# Fitting a helical minibinder to a GED domain-containing protein

A surface that mixes hydrophobic side chains with charged ones poses an awkward problem: a binder has to cover the oily patches without stripping water from charges it cannot pair. The largely helical site on this GED domain-containing protein from Bacteroidota was such a surface. All structures and binding effects described here were computed, and none was measured experimentally.

Target sequence: MESSAKVMFMVEVRQIVIDYLQEELGINSIALKAYDSDSPIQNGDAEIKRMREIEAIKLRDRIHELTRHIAVIKRMIPNA

Starting minibinder: ERERENLEIIAIKLDILRDIRRAIFRVLIKILEEYFEEEDDDDDDEFEKRFRELMKILKKIIRKNKKMYKEIIKDLMEIQ

The 80-residue binder laid two helices against the site. A script chose replacements, and each design was compared with the baseline, the best design up to that point. Replacements always refer to the binder, and target residues are identified as such.

## Around target Tyr20 and Phe9

The first design combined Ala11Lys, Ile24Phe and Tyr69Lys, and predicted affinity was essentially unchanged. On helix 2, binder Tyr69 had rested against target Glu23, Glu24 and Ile27, hydrogen bonding to the Glu24 backbone. Lysine kept those neighbours and formed salt bridges with the glutamates. On helix 1, Phe24 reached target Val17, but Lys11 sat near the like charge of target Lys58, so gains and costs may have cancelled.

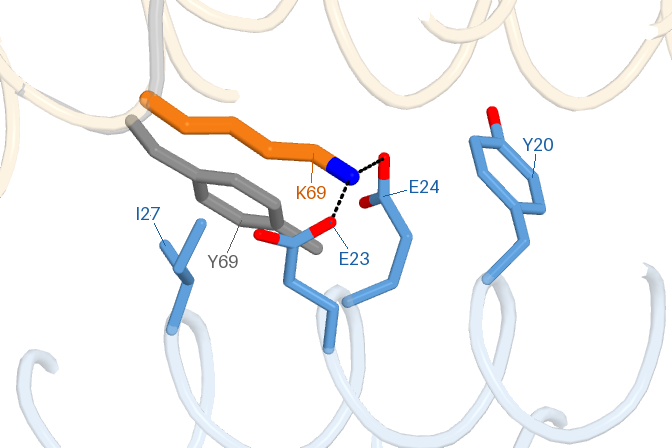
Tyr69Lys beside target Tyr20, Glu23, Glu24 and Ile27, with the old side chain gray, the new one orange and target residues blue. Each close-up shows one of several predicted models, with close polar atoms joined by dashes; the discussion ignores those that don't recur across predictions.

Glu48Asp with Met55Leu also left predicted affinity about level. The shorter aspartate lost steady contact with target Phe9, while leucine touched that ring and gave up methionine's contacts with target Glu12, Val13 and Ile16. The contacts did not explain why these losses cost so little.

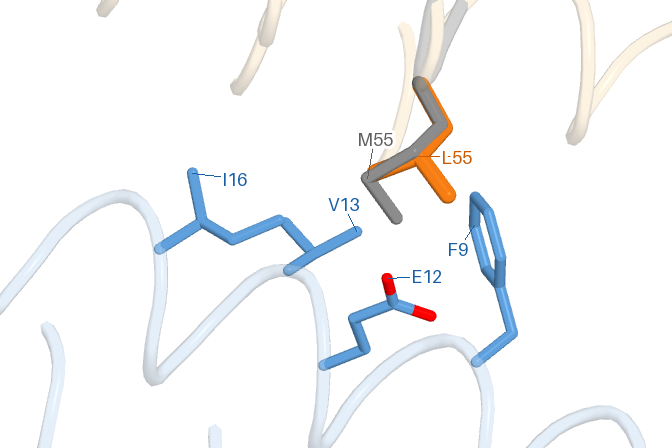
Met55Leu among target Phe9, Glu12, Val13 and Ile16.

Pairing Glu8Val with Tyr69His made no appreciable difference to predicted affinity. Either side chain at binder position 8 only grazed target Met51. Histidine lacked tyrosine's hydrogen bond but kept its neighbours and added target Tyr20, suggesting that a smaller polar ring could serve equally well.

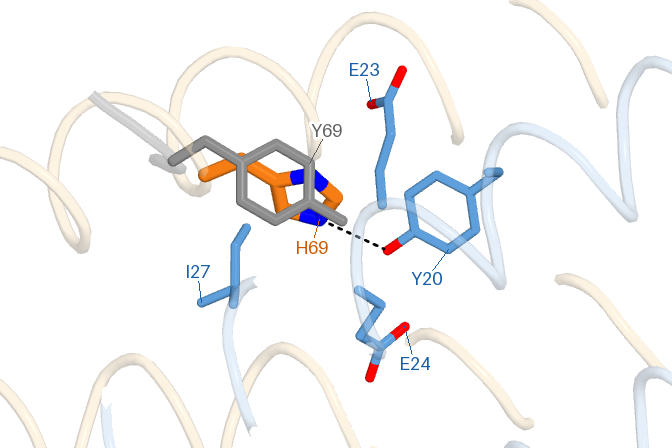
Tyr69His next to target Tyr20, Glu23, Glu24 and Ile27.

## The middle of helix 1 and the acidic patch beside helix 2

With Arg21Lys, Glu34Ala and Ile79Leu, predicted affinity stayed about the same. Binder Arg21 had lain across target Tyr20, Leu21, Glu24 and Leu66, with salt bridges to target Glu24 and Glu65 and a hydrogen bond to target His69. Lysine preserved the links to Glu65 and His69, perhaps the ones that mattered. Binder position 34 made no lasting contact, and Leu79 met target Tyr35 as isoleucine had.

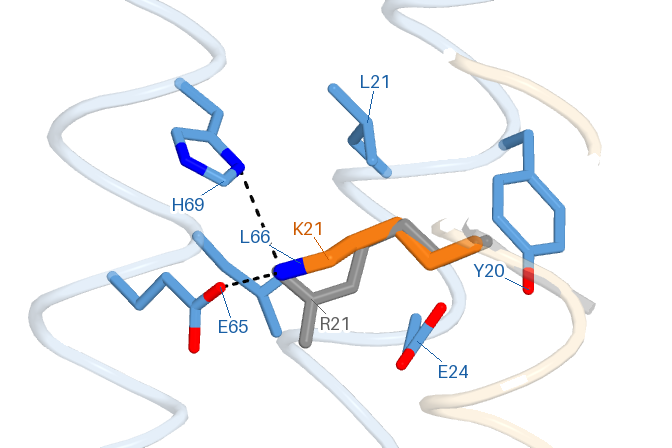
Arg21Lys among target Tyr20, Leu21, Glu24, Glu65, Leu66 and His69.

The next design carried Tyr69Asn and Ile72Gly, and its predicted affinity was far lower. Both original side chains had touched target Ile27, but the new complex could not be placed reliably enough to read its contacts. Glycine offers no side chain for packing and tends to destabilize helices, a plausible cause that this pair did not isolate.

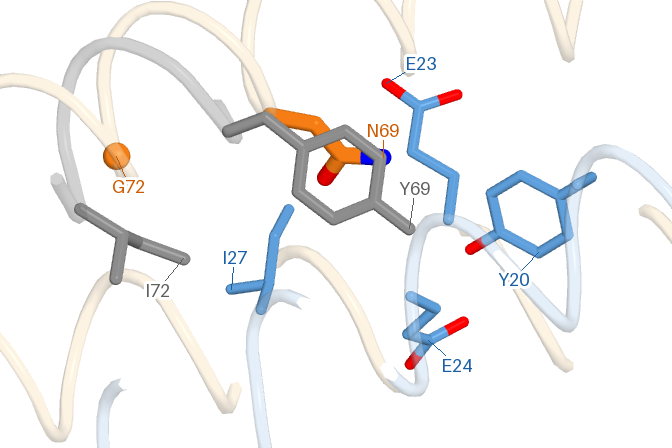
Tyr69Asn and Ile72Gly with target Tyr20, Glu23, Glu24 and Ile27.

After Arg21Val, Phe25Asn and Leu32Phe, predicted affinity decreased. Valine retained arginine's packing partners but could make none of its salt bridges or its hydrogen bond. Binder Asn25 still touched target His69 but lost target Leu21, while Phe32 added contacts with target Met10 and Met76. The losses in the middle of helix 1 probably outweighed that extra packing.

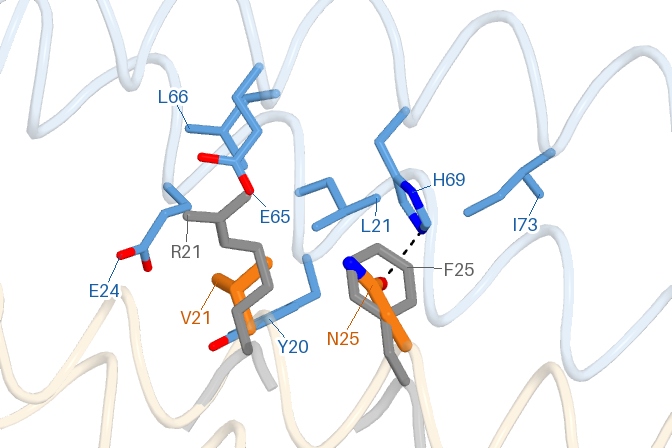
Arg21Val and Phe25Asn facing target Leu21, Glu24, Glu65, Leu66 and His69.

Ile24Val, Phe51Met and Tyr69Asn, still made on the starting sequence, increased predicted affinity, and all three entered the baseline. Binder Val24 stayed against target Tyr20, and binder Met51 kept target Phe9 while losing target Met10. Asn69 hydrogen bonded to target Glu23 and still touched target Ile27. A compact amide may suit that acidic patch, though the credit could not be divided. Its presence here also made Ile72Gly the likelier cause of the earlier large decrease.

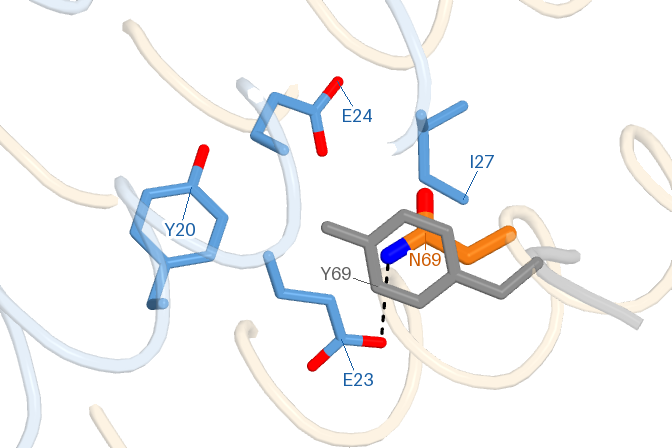
Tyr69Asn alongside target Tyr20, Glu23, Glu24 and Ile27.

Adding Arg18Leu and Arg21Lys gave higher predicted affinity again, and this design became the baseline. Binder Arg18 had held a positive charge close to target Arg62, whereas leucine lay against that residue without the repulsion. Lys21 maintained the salt bridge to target Glu65, the hydrogen bond to target His69 and contact with target Leu66. Since Arg21Lys had appeared in a neutral design, relief of repulsion was the more likely explanation, although neither replacement was tested alone.

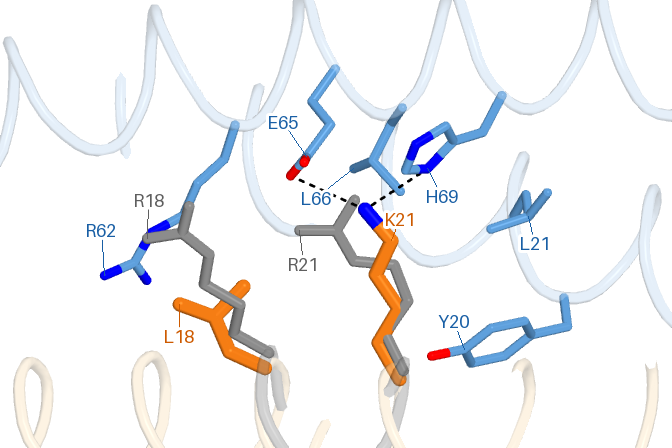
Arg21Lys and Arg18Leu opposite target Arg62, Glu65, Leu66 and His69.

For Lys21Ile, Glu48Gly and Gln80Asn, predicted affinity was far below the new baseline. Isoleucine touched target Tyr20, Glu24 and Leu66 but could not bond to target Glu65 or His69, echoing valine at this position. Binder residue 48 had no stable contact before or after, and residue 80 only skimmed the target. The lost polar bonds probably mattered, and glycine may also have weakened helix 2.

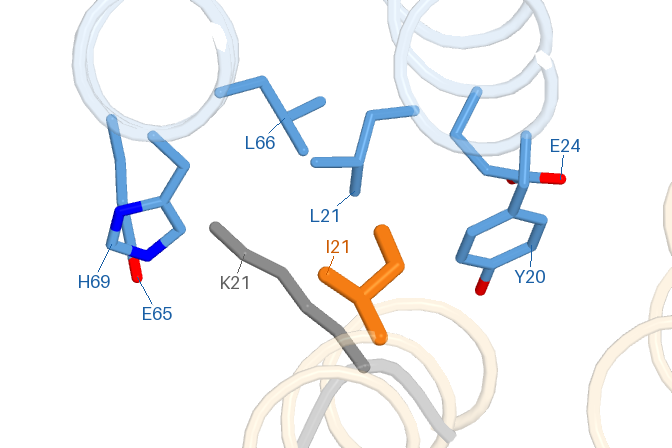
Lys21Ile amid target Tyr20, Glu24, Glu65, Leu66 and His69.

## From target Arg62 toward target Tyr35

Leu18Tyr together with Lys66Arg lowered predicted affinity. Tyrosine stayed against target Arg62, reached target Leu66 and hydrogen bonded to target Glu65, while Arg66 gained a salt bridge with target Glu23. However, binder Lys21 lost its own bridge to Glu65, and binder Leu14 lost its contacts with target Leu59 and Arg62. The larger ring may have made its new contacts at its neighbours' expense.

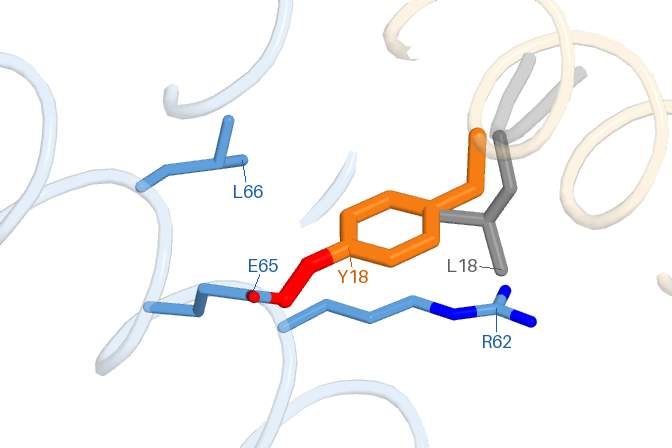
Leu18Tyr near target Arg62, Glu65 and Leu66.

A design with Leu7Tyr and Glu48Asp roughly matched the baseline in predicted affinity. Binder Leu7 had nestled among target Tyr35, Ile48, Met51 and Arg52. Tyrosine gave up the methionine contact and hydrogen bonded to the arginine, while Asp48 bonded to the backbone of target Met1. Such bonds compete with water, which may explain the absence of a net gain.

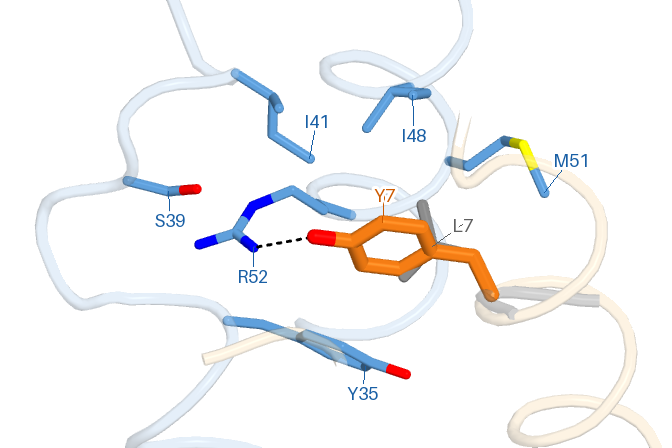
Leu7Tyr among target Tyr35, Ile48, Met51 and Arg52.

When Glu3Arg, Lys21Gln and Asn69Leu were combined, predicted affinity decreased. Binder position 3 remained peripheral. Glutamine hydrogen bonded to target Glu65 and His69 but had no charge for a salt bridge, and leucine stayed against target Glu23 and Ile27 without asparagine's hydrogen bonds to target Glu23 and Glu24. Either loss could have contributed, though the result fitted a preference for positive charge at binder position 21.

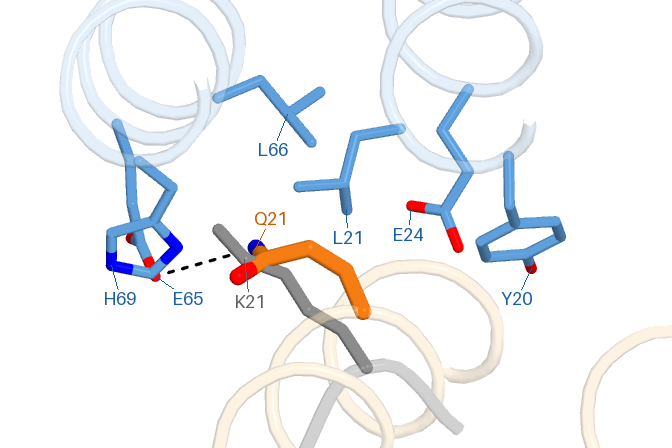
Lys21Gln with target Leu21, Glu24, Glu65, Leu66 and His69.

## The flanks of target Glu24 and the start of helix 1

Leu17Ala, Asn65Ala and Ile79Leu had little effect on predicted affinity. Binder Leu17 had only brushed target Tyr20, Glu24 and Ile27, so shortening it removed little. Ala65 kept contact with target Tyr20 while losing a hydrogen bond to target Glu24, which appeared dispensable. Leu79 again stood in for isoleucine against target Tyr35.

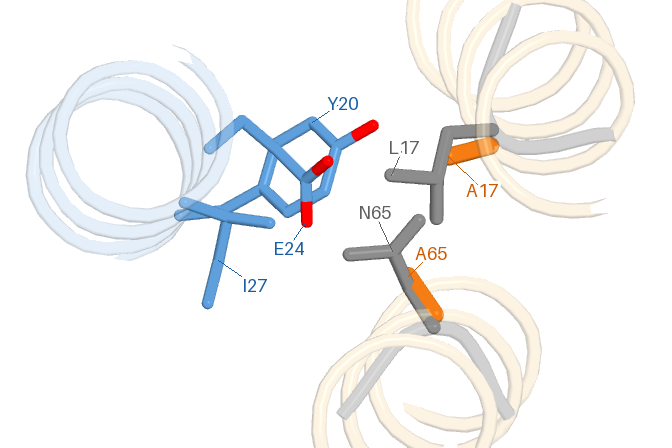
Asn65Ala and Leu17Ala around target Tyr20, Glu24 and Ile27.

With Glu8Lys and Leu18Tyr, predicted affinity was lower. Binder Lys8 settled against target Met51, and Tyr18 made the same contacts as before. Binder Leu14 again lost target Leu59 and Arg62, and binder Asp15 came near the like charge of target Glu55. The salt bridge from binder Lys21 survived this time, so disturbance of Leu14 was the more consistent explanation for the two Tyr18 designs.

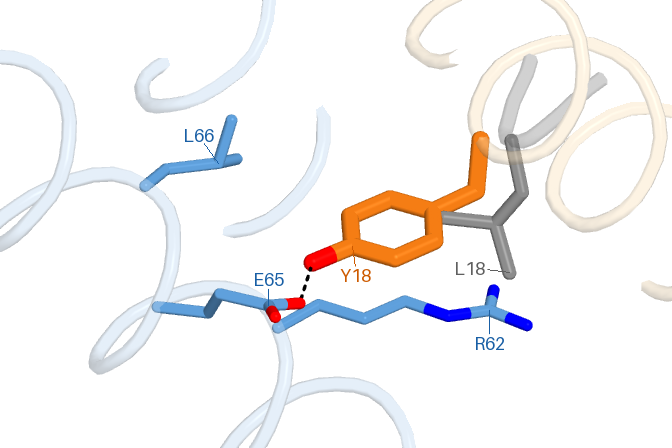
Leu18Tyr facing target Arg62, Glu65 and Leu66.

Leu7Tyr, Leu32Ile and Asp45Lys produced no clear change in predicted affinity. Tyrosine again exchanged contact with target Met51 for a hydrogen bond to target Arg52, apparently an even trade. Ile32 preserved the hydrophobic contact with target Ile77, and the charge reversal at binder position 45 involved no persistent target partner.

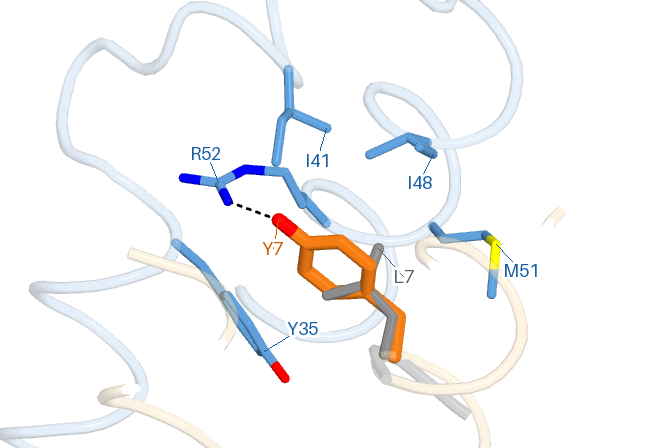
Leu7Tyr beside target Tyr35, Ile41, Ile48, Met51 and Arg52.

After Asn65Ala, Lys66Arg and Ile79Leu, predicted affinity held about steady. Arg66 formed a salt bridge with target Glu23, but binder Asn69 lost its hydrogen bond to that glutamate. Ala65 could not bond to target Glu24, and Leu79 only grazed target Tyr35. Tolerance of Lys66Arg here strengthened the suspicion that Leu18Tyr had caused the decrease when the two were paired.

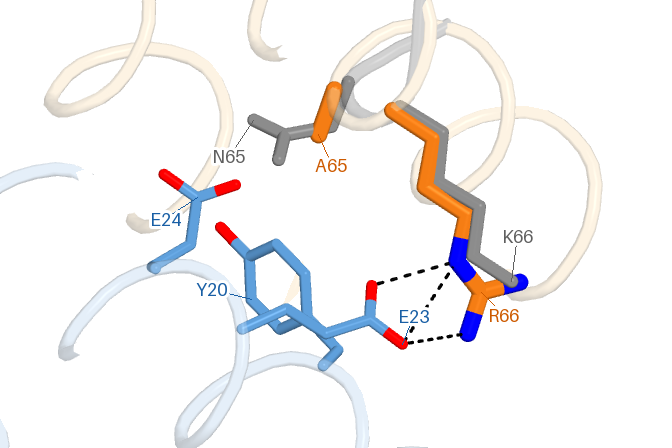
Asn65Ala and Lys66Arg next to target Tyr20, Glu23 and Glu24.

Asp15Trp with Leu58Pro decreased predicted affinity sharply. Tryptophan replaced a salt bridge to target Arg62 with a glancing contact, and proline lost leucine's hold on target Ile16. Binder Leu14 also lost target Leu59 and Arg62, and binder Ile31 lost target Met10. Proline cannot donate a backbone hydrogen bond and may have distorted helix 2, but either replacement could have been costly.

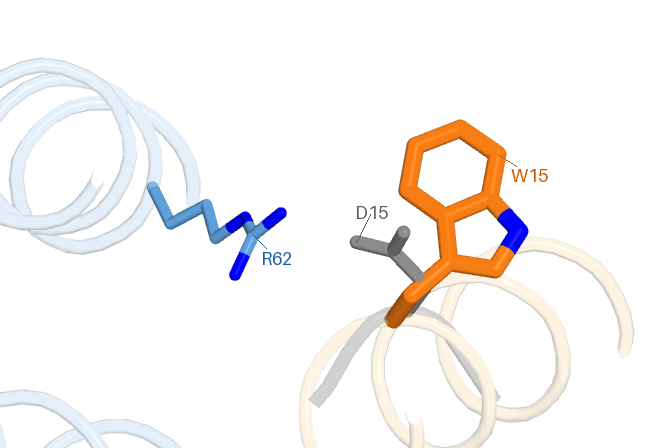
Asp15Trp beside target Arg62.

## The whole interface

The best design overall carried Arg18Leu, Arg21Lys, Ile24Val, Phe51Met and Tyr69Asn. Its predicted affinity was far higher than that of the starting binder, and its interface was modelled with confidence.

Final minibinder: ERERENLEIIAIKLDILLDIKRAVFRVLIKILEEYFEEEDDDDDDEFEKRMRELMKILKKIIRKNKKMNKEIIKDLMEIQ

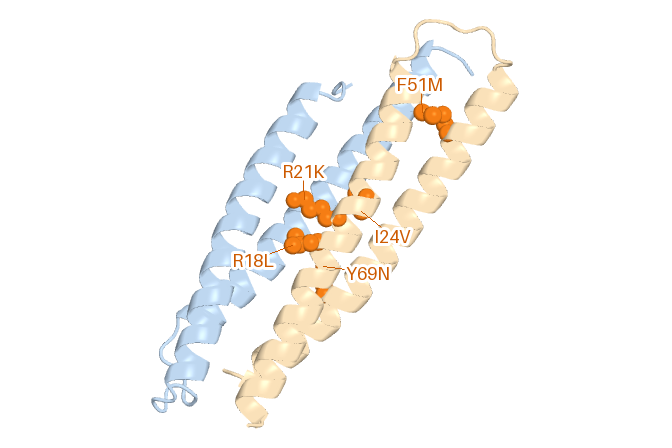
The whole final complex, with the target pale blue, the binder pale orange and side chains that differ from the start as orange spheres.

The predictions favored a long hydrophobic face with a few well-placed polar groups. On binder helix 1, Leu7, Leu14, Val24, Phe25, Leu28, Ile31 and Leu32 supplied much of the packing. On helix 2, Met51, Met55, Leu58 and Ile62 followed the target from Phe9 to Tyr20, while binder Ile73, Leu76 and Ile79 covered the stretch from target Ile27 to Tyr35. Several of these were never varied, so their importance was inferred from contacts alone.

At binder position 21, the predictions favored lysine or arginine, able to reach target Glu65 and His69. Near target Arg62, they favored a moderately sized hydrophobic residue at position 18, with Asp15 supplying the opposite charge. Position 69 accepted several side chains capable of hydrogen bonding beside target Glu23 and Glu24, with asparagine in the best design. Binder positions 7, 17, 65 and 79 tolerated the replacements tried.

The choices to avoid, judging by predicted affinity, were an uncharged residue at 21, tyrosine or a positive charge at 18, and glycine or proline within helix 2. Every design changed several residues at once, so these preferences remained inferences, firmest where a pattern recurred in different combinations.